A tryptophan on a helical face lay at the heart of the site on this target, an HTH hxlR-type domain-containing protein from the Bacteroidota/Chlorobiota group.

Target sequence: MKKKVFIDQKPLHCPSQLRAIHDTMDILSGKWKITIIGCLSFGDKRFMDLMREVKGIGSKMLSKELHELEINGLISRTVQPTKPVTVEYALTAYGKTLRPILWEMADWGQHHRVKVKATFNGEVDNG

Starting antibody Fv: VH: QVQLQQSGPRLVRPSQTLSLTCAISGDSSSSSSDYWSWIRQSPSRGLEWLGRTRLRRSWTNYYAVSVKSRITVNPDTSRNQFTLQLNSVTPEDTALYYCARLVFIDDGPPVFDYWGQGTLVTVSS VL: QSALTQPASVSGSPGQSITISCTGTSSGVVGGFIASWYQQHPDKAPKVLLYDNNERPSGVSSRFSGSKSGNTASLTISGLQAEDQADYHCSSVTSNKLHVFGGGTKLTVL

The predicted pose of the binder on its target:
Amino acid sequence: MKKKVFIDQKPLHCPSQLRAIHDTMDILSGKWKITIIGCLSFGDKRFMDLMREVKGIGSKMLSKELHELEINGLISRTVQPTKPVTVEYALTAYGKTLRPILWEMADWGQHHRVKVKATFNGEVDNG
Amino acid sequence: QVQLQQSGPRLVRPSQTLSLTCAISGDSSSSSSDYWSWIRQSPSRGLEWLGRTRLRRSWTNYYAVSVKSRITVNPDTSRNQFTLQLNSVTPEDTALYYCARLVFIDDGPPVFDYWGQGTLVTVSS
Amino acid sequence: QSALTQPASVSGSPGQSITISCTGTSSGVVGGFIASWYQQHPDKAPKVLLYDNNERPSGVSSRFSGSKSGNTASLTISGLQAEDQADYHCSSVTSNKLHVFGGGTKLTVL
Repeated sequence: MKKKVFIDQKPLHCPSQLRAIHDTMDILSGKWKITIIGCLSFGDKRFMDLMREVKGIGSKMLSKELHELEINGLISRTVQPTKPVTVEYALTAYGKTLRPILWEMADWGQHHRVKVKATFNGEVDNG
Repeated sequence: QVQLQQSGPRLVRPSQTLSLTCAISGDSSSSSSDYWSWIRQSPSRGLEWLGRTRLRRSWTNYYAVSVKSRITVNPDTSRNQFTLQLNSVTPEDTALYYCARLVFIDDGPPVFDYWGQGTLVTVSS
Repeated sequence: QSALTQPASVSGSPGQSITISCTGTSSGVVGGFIASWYQQHPDKAPKVLLYDNNERPSGVSSRFSGSKSGNTASLTISGLQAEDQADYHCSSVTSNKLHVFGGGTKLTVL
């Protein structure tokens, strides 16, 4: 169960807020990490599920990215007693706190995509 | 406690526009979630999510593929309400229509926690 | 047409446990899904019963539990009571952030 923390809404300083945003991007930046976390936001995945869903990633790169995410405490790795043995990856409780952030980012991105399409269509000379 | 009160006509002729309104009242939780949806229910298709909007942001809405070409959900922030418009209706649009709030409980994927009372809309000549 | 498949009906006697399944297809839910469950009594709006596969909102009895294995989510009702007679709907969010519902399951308490 997560406790909601009320944050003082008084803005402190622009450099302080910018540094906090940069701290977030230190985790989320790069080509693959945000996509891997996004896939795991829809459910636990095996390695090969992630290979299919994270388009363009190679197996060595996926293994490396998963290891870094695990070390940072964002995902967990579980060996399942199946035949054959399978390994599942899941967001940890801490990793799950990123799900609402990614949801909001995707909403803005969809809005931006629509805006870009409208601007392009409006720049087409009809007459 | 959030309350959703629906209003709108219960009979619509084919080819016309179905229009429903959902008024939001109650305290507190409007600050924690700003996603509002329309969902309909029929014996043949069960529950069917149609689309959602936001009241506090004028960002692009999400709509179900099956109705995307005919649907508009309009927020009205000043009246704390939102509307459904479904164009060019057919008898297949006959259903019980609900509005609902979409909310994140903890950090989980979102769910519909408060629903309106439902409006049975019949599309018939 | 539904991306989530549920049995049309299930039945059980008071005191028994029953399980309702919800299976995703590759065309509707890519690589898996996270389930939520709604209970709907006659002439009432659905009420959220479980979210995030197995989490209960405040006020929902611990007799309701959820699980997921592969592409199949399950709702289990233990200690079945007459008031559990209702329709049960599974739901999920697609990777395109669209919502889908199963066809619903009518539970009859014998």

Nothing was measured in a laboratory: all structures and outcomes were computed. Residues were numbered sequentially along each chain. Initially, both antibody chains surrounded that tryptophan, target Trp103, with acidic Glu104 and Asp107 on one flank and Lys96, Arg99 and Phe42 on the other.

## Variant 1: heavy p.Asp107Phe

Heavy Asp107 in CDR-H3 rested on target Thr97 and Pro100, its backbone hydrogen-bonded to Arg99. Phenylalanine here seemed inconsequential for predicted binding and was not kept. The ring added contact with target Lys96, but light Asp52 lost its salt bridge to target Arg99, possibly cancelling the gain.

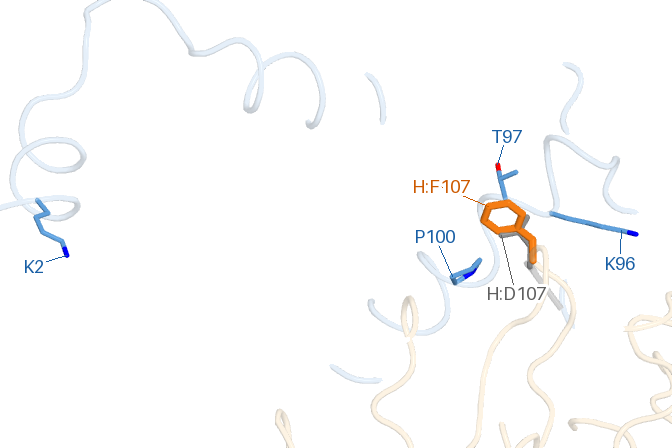
Heavy p.Asp107Phe (old side chain gray, new orange) with target Lys96, Thr97 and Pro100 (blue). In every panel, a dashed line is a polar contact in that particular model; the discussion ignores those that don't recur across predictions.

## Variant 2: heavy p.Trp59Ile / light p.Ile34Val

Heavy Trp59 in CDR-H2 lay against target Glu104, Asp107, Trp108 and His111, and light Ile34 in CDR-L1 against target Phe42 and Gly43. Once both were changed, the predicted grip was far looser than the baseline's. Neither smaller residue could be placed reliably, and their effects could not be separated.

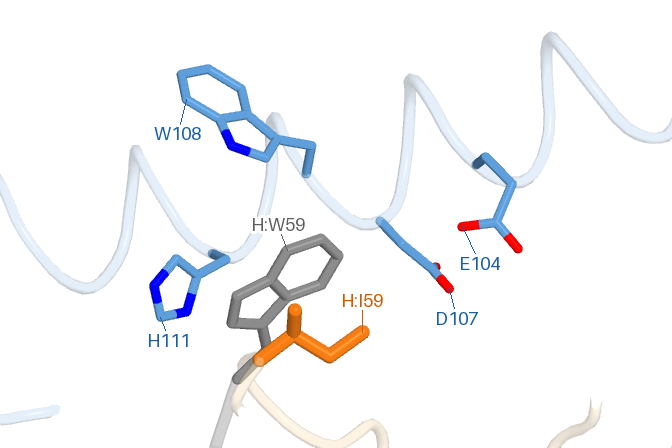
Heavy p.Trp59Ile with target Glu104, Asp107, Trp108 and His111.

## Variant 3: light p.Phe33Glu

Light Phe33 in CDR-L1 only grazed target Phe42. With glutamate, the modelled binder held the target less firmly. The new pose was uncertain, but the ring may have supported the loop in a way a charged group could not.

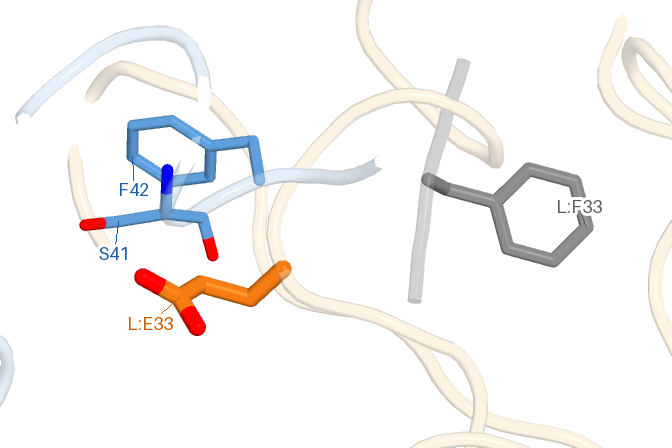
Light p.Phe33Glu, laid onto the earlier pose, with target Ser41 and Phe42.

## Variant 4: heavy p.Asp107Glu

This change lengthened the acidic side chain facing target Thr97 and Pro100. The computed call was worse. No dependable pose emerged, although the unchanged charge suggested a problem with where the carboxylate sat.

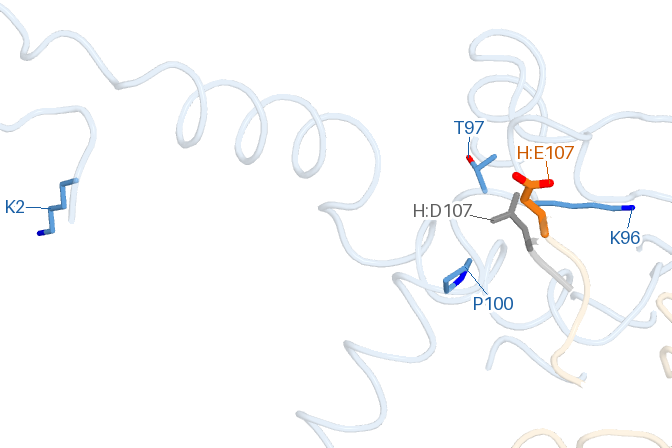
Heavy p.Asp107Glu with target Lys96, Thr97 and Pro100.

## Variant 5: heavy p.Pro109Leu

Heavy Pro109 in CDR-H3 contacted target Arg99. Leucine appeared favorable to predicted binding and entered the baseline. It kept that contact and reached target Phe42. This hydrophobic bridge between helices probably outweighed losses elsewhere, including the salt bridge from heavy Arg57 to target Glu104.

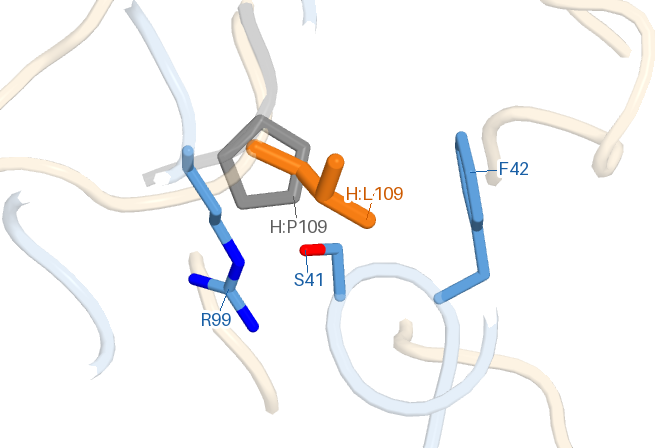
Heavy p.Pro109Leu with target Phe42 and Arg99.

## Variant 6: heavy p.Trp59Gly

Heavy Trp59 now hydrogen-bonded to target Asp107 and leaned on Trp108 and His111. Once it became glycine, the expected grip was about as tight as before, and the baseline stood. Glycine merely brushed target His111, but heavy Arg57 and Tyr62 regained polar contacts with target Glu104 and Asp107, respectively, perhaps compensating for the ring.

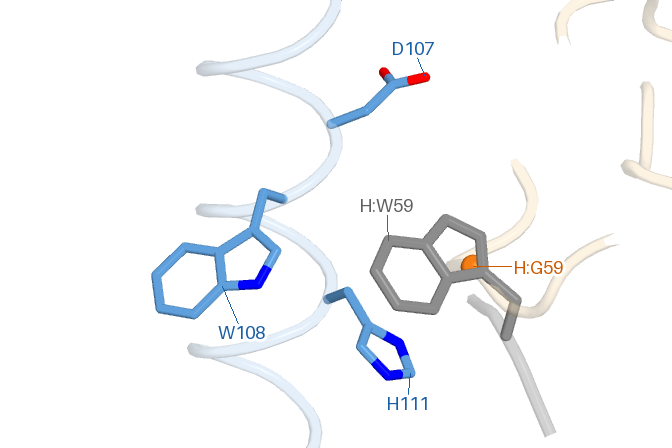
Heavy p.Trp59Gly with target Asp107, Trp108 and His111.

## Variant 7: heavy p.Phe104Arg / light p.Lys97Ile

Heavy Phe104 in CDR-H3 covered target Pro100 and Trp103. Light Lys97 in CDR-L3 touched target Phe42 and Trp103, hydrogen-bonding to the latter's backbone. With both changes, the modelled binder held the target far less firmly. Arginine retained only Pro100, while isoleucine preserved the packing without the hydrogen bond. Poorer enclosure of target Trp103 was a plausible cause, though neither change was tested alone.

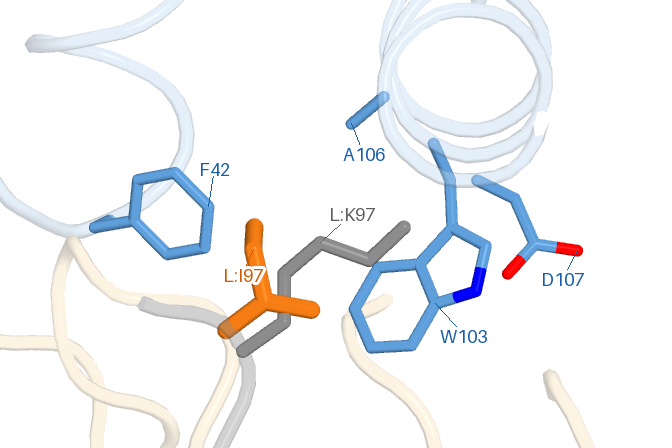
Light p.Lys97Ile with target Phe42, Trp103 and Asp107.

## Variant 8: light p.Gly32Phe

Light Gly32 in CDR-L1 skimmed target Phe42 through Lys45. The computed call for phenylalanine was worse. The ring settled on target Phe42, but light Val93 lost that residue, heavy Leu109 lost target Arg99, and light Asp52 lost its salt bridge to target Lys96. The added bulk apparently displaced useful contacts.

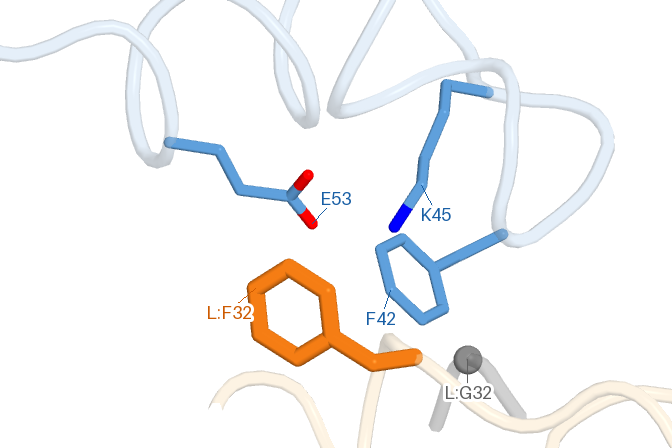
Light p.Gly32Phe, the old binder laid onto the new pose, with target Phe42, Lys45 and Glu53.

## Variant 9: heavy p.Pro110Val

Heavy Pro110 in CDR-H3 sat against target Trp103. Valine seemed strongly unfavorable to predicted binding. Its placement was unresolved; proline's rigid ring may have both shaped the loop and fitted the indole.

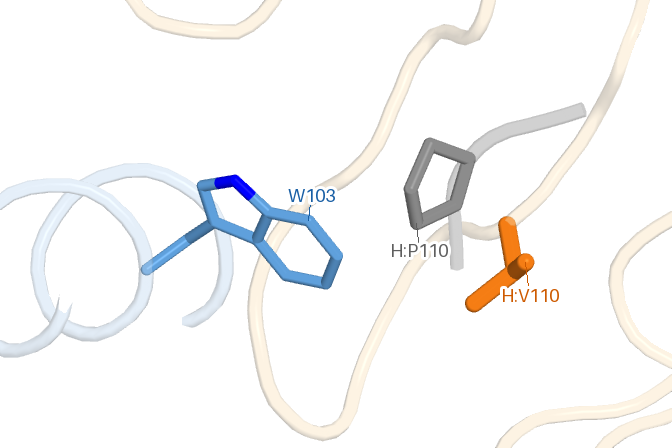
Heavy p.Pro110Val, laid onto the earlier pose, with target Trp103.

## Variant 10: heavy p.Ser58Asn

Heavy Ser58 in CDR-H2 had marginal contact with target His111, Asn126 and Gly127. Once asparagine replaced it, the predicted grip was much the same, and the baseline stood. Asparagine only grazed His111, presumably too lightly to matter.

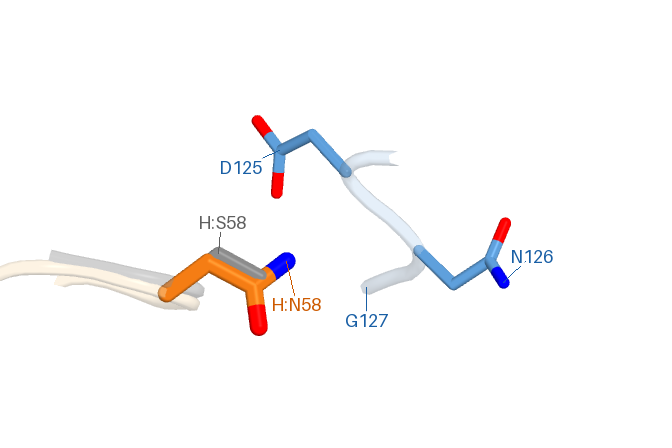
Heavy p.Ser58Asn with target Asp125, Asn126 and Gly127.

## Variant 11: heavy p.Asp107Phe

In the baseline carrying heavy Leu109, heavy Asp107 touched target Lys96 and Thr97, its backbone bonded to Arg99. With phenylalanine, the modelled binder held the target more firmly, and the change was kept. Those contacts persisted and the ring added target Pro100. Heavy Leu102 reached target Trp103, and polar contacts rearranged around target Glu104 and Asp107. Since the same change was neutral in variant 1, its benefit apparently depended on heavy Leu109.

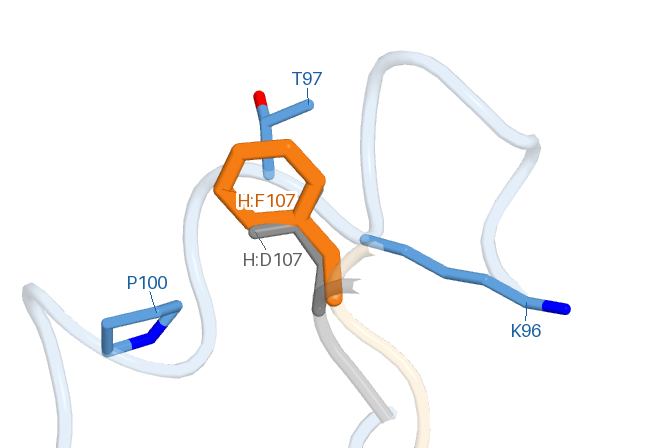
Heavy p.Asp107Phe with target Lys96, Thr97 and Pro100.

## Variant 12: heavy p.Ser58Phe / light p.Lys97Arg

Heavy Ser58 now lacked a consistent partner, while light Lys97 touched target Phe42 and Trp103 and formed a salt bridge with Asp107. The computed call was better, and both changes joined the baseline. Phenylalanine met target His111. Arginine kept the packing and salt bridge and added target Ala106, but lacked lysine's hydrogen bond to the Trp103 backbone. Either new contact could have supplied the gain.

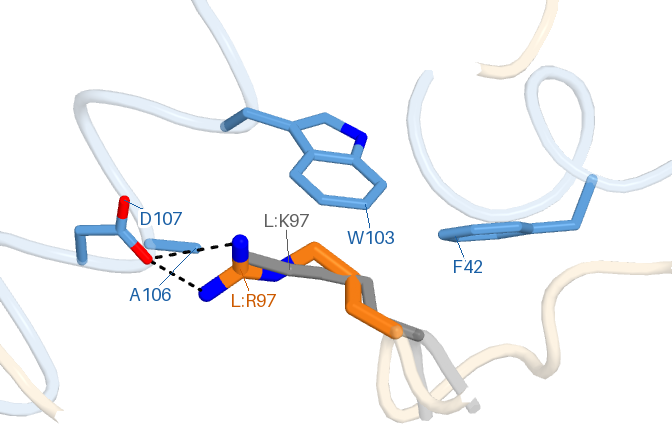
Light p.Lys97Arg with target Phe42, Trp103, Ala106 and Asp107.

## Variant 13: heavy p.Phe58Pro / light p.Ile34Val

Heavy Phe58 rested on target His111, and light Ile34 on target Phe42 and Gly43. The pair of changes seemed inconsequential for predicted binding and was not kept. Proline contacted target Trp108 and His111, whereas the shorter valine scarcely reached its partners, so gains and losses may have balanced. Valine's tolerance here suggested that it did not alone explain variant 2.

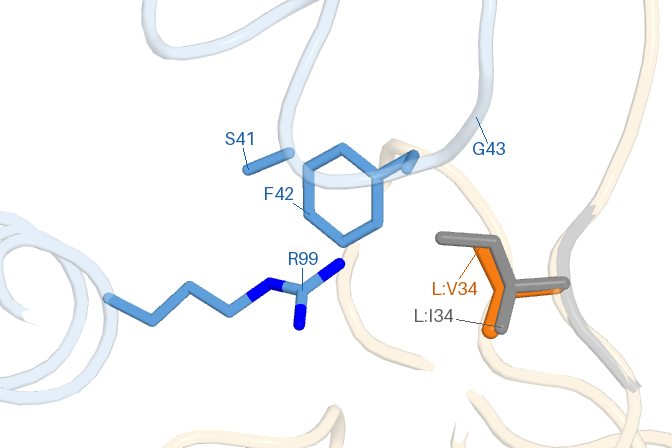
Light p.Ile34Val with target Phe42, Gly43 and Arg99.

## Variant 14: light p.Gly32Ser

Light Gly32 lightly touched target Phe42, Asp44 and Lys45. Once serine was introduced, the expected grip roughly matched the baseline's, and glycine stayed. Serine contacted target Lys45 and was probably small enough to avoid the disruption seen with phenylalanine.

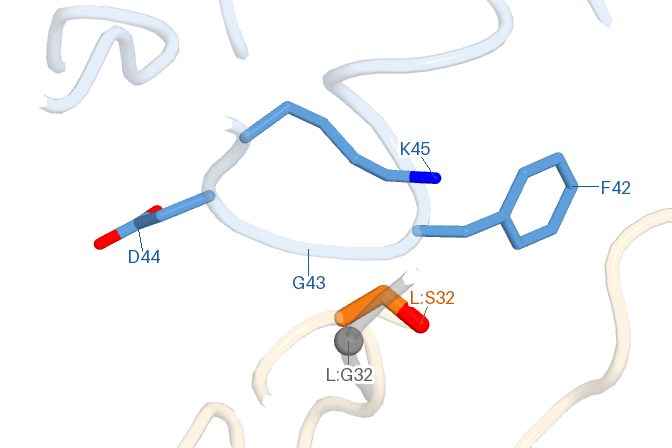
Light p.Gly32Ser with target Phe42 through Lys45.

## Variant 15: heavy p.Ser33Thr

Heavy Ser33 in CDR-H1 made no lasting target contact. With threonine, the modelled binder held the target about as firmly, leaving the baseline unchanged. Threonine also found no partner, which likely explained the result.

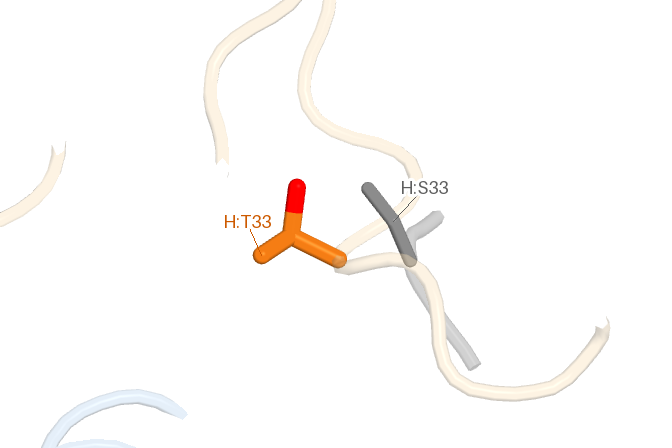
Heavy p.Ser33Thr, with no target residue near enough to draw.

## Variant 16: heavy p.Thr60Val

Heavy Thr60 in CDR-H2 hydrogen-bonded to the backbone of target Asp107 and touched Gln110. The computed call was no difference, and threonine stayed. Valine lay against both residues, and heavy Arg56 gained a salt bridge to target Glu104, perhaps offsetting the missing hydroxyl.

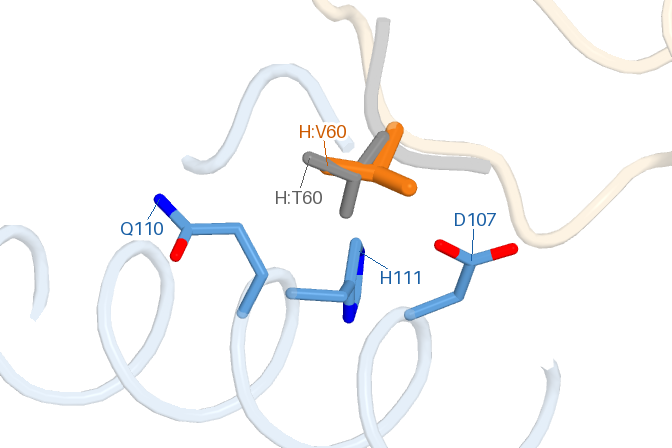
Heavy p.Thr60Val with target Asp107, Gln110 and His111.

## Variant 17: light p.Val30Ile

Light Val30 in CDR-L1 had no persistent target partner. Isoleucine appeared immaterial to predicted binding and was not kept. It too stayed off the interface, where an extra carbon presumably offered little.

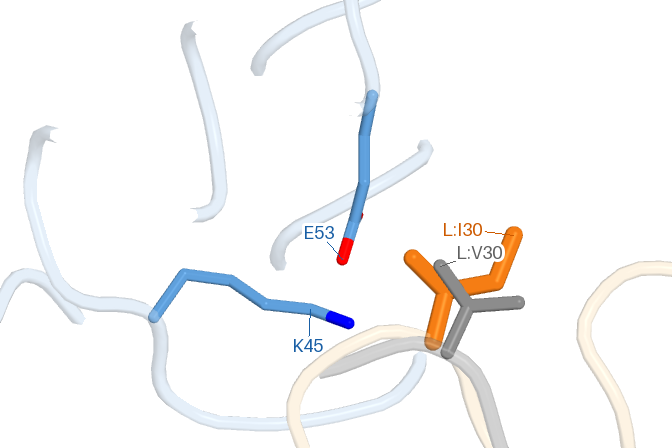
Light p.Val30Ile with target Lys45 and Glu53.

## Final design

Variant 12 was the best overall, combining heavy p.Ser58Phe / p.Asp107Phe / p.Pro109Leu with light p.Lys97Arg. Its interface was confidently modelled, and its predicted binding was far better than the starting design's.

Final sequence: VH: QVQLQQSGPRLVRPSQTLSLTCAISGDSSSSSSDYWSWIRQSPSRGLEWLGRTRLRRFWTNYYAVSVKSRITVNPDTSRNQFTLQLNSVTPEDTALYYCARLVFIDFGLPVFDYWGQGTLVTVSS VL: QSALTQPASVSGSPGQSITISCTGTSSGVVGGFIASWYQQHPDKAPKVLLYDNNERPSGVSSRFSGSKSGNTASLTISGLQAEDQADYHCSSVTSNRLHVFGGGTKLTVL

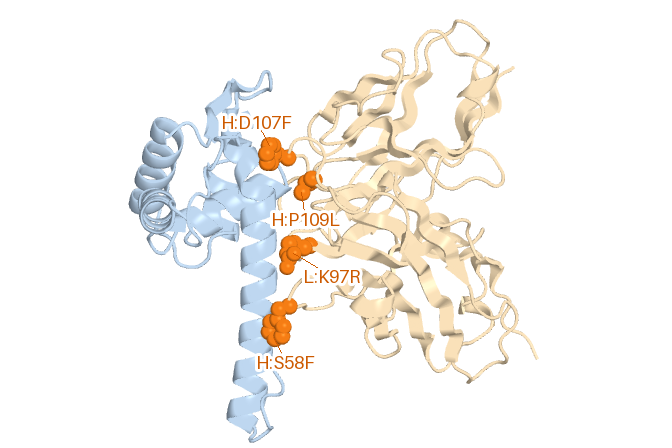
The final complex, target pale blue and binder pale orange, with side chains that differ from the start as orange spheres.

## What the predictions favored

The predictions favored a hydrophobic enclosure for target Trp103, built from heavy Tyr35, Leu102, Phe104 and Pro110 and light Val93. They rewarded extending it with leucine at heavy 109, spanning target Phe42 and Arg99, and then an aromatic ring at heavy 107 over target Lys96, Thr97 and Pro100. Complementary charges lined the rim: heavy Arg54 and Arg57 and light Arg97 faced the target's Glu104–Asp107 patch, and light Asp52 faced target Lys96 and Arg99. Light Arg97 and heavy Phe58, which met target His111, were tested only as a pair.

The changes to avoid were valine at heavy 110, glutamate at heavy 107 or light 33, a bulky ring at light 32, and the pairs heavy p.Phe104Arg / light p.Lys97Ile and heavy p.Trp59Ile / light p.Ile34Val. Conservative changes at the periphery left predicted binding essentially unmoved.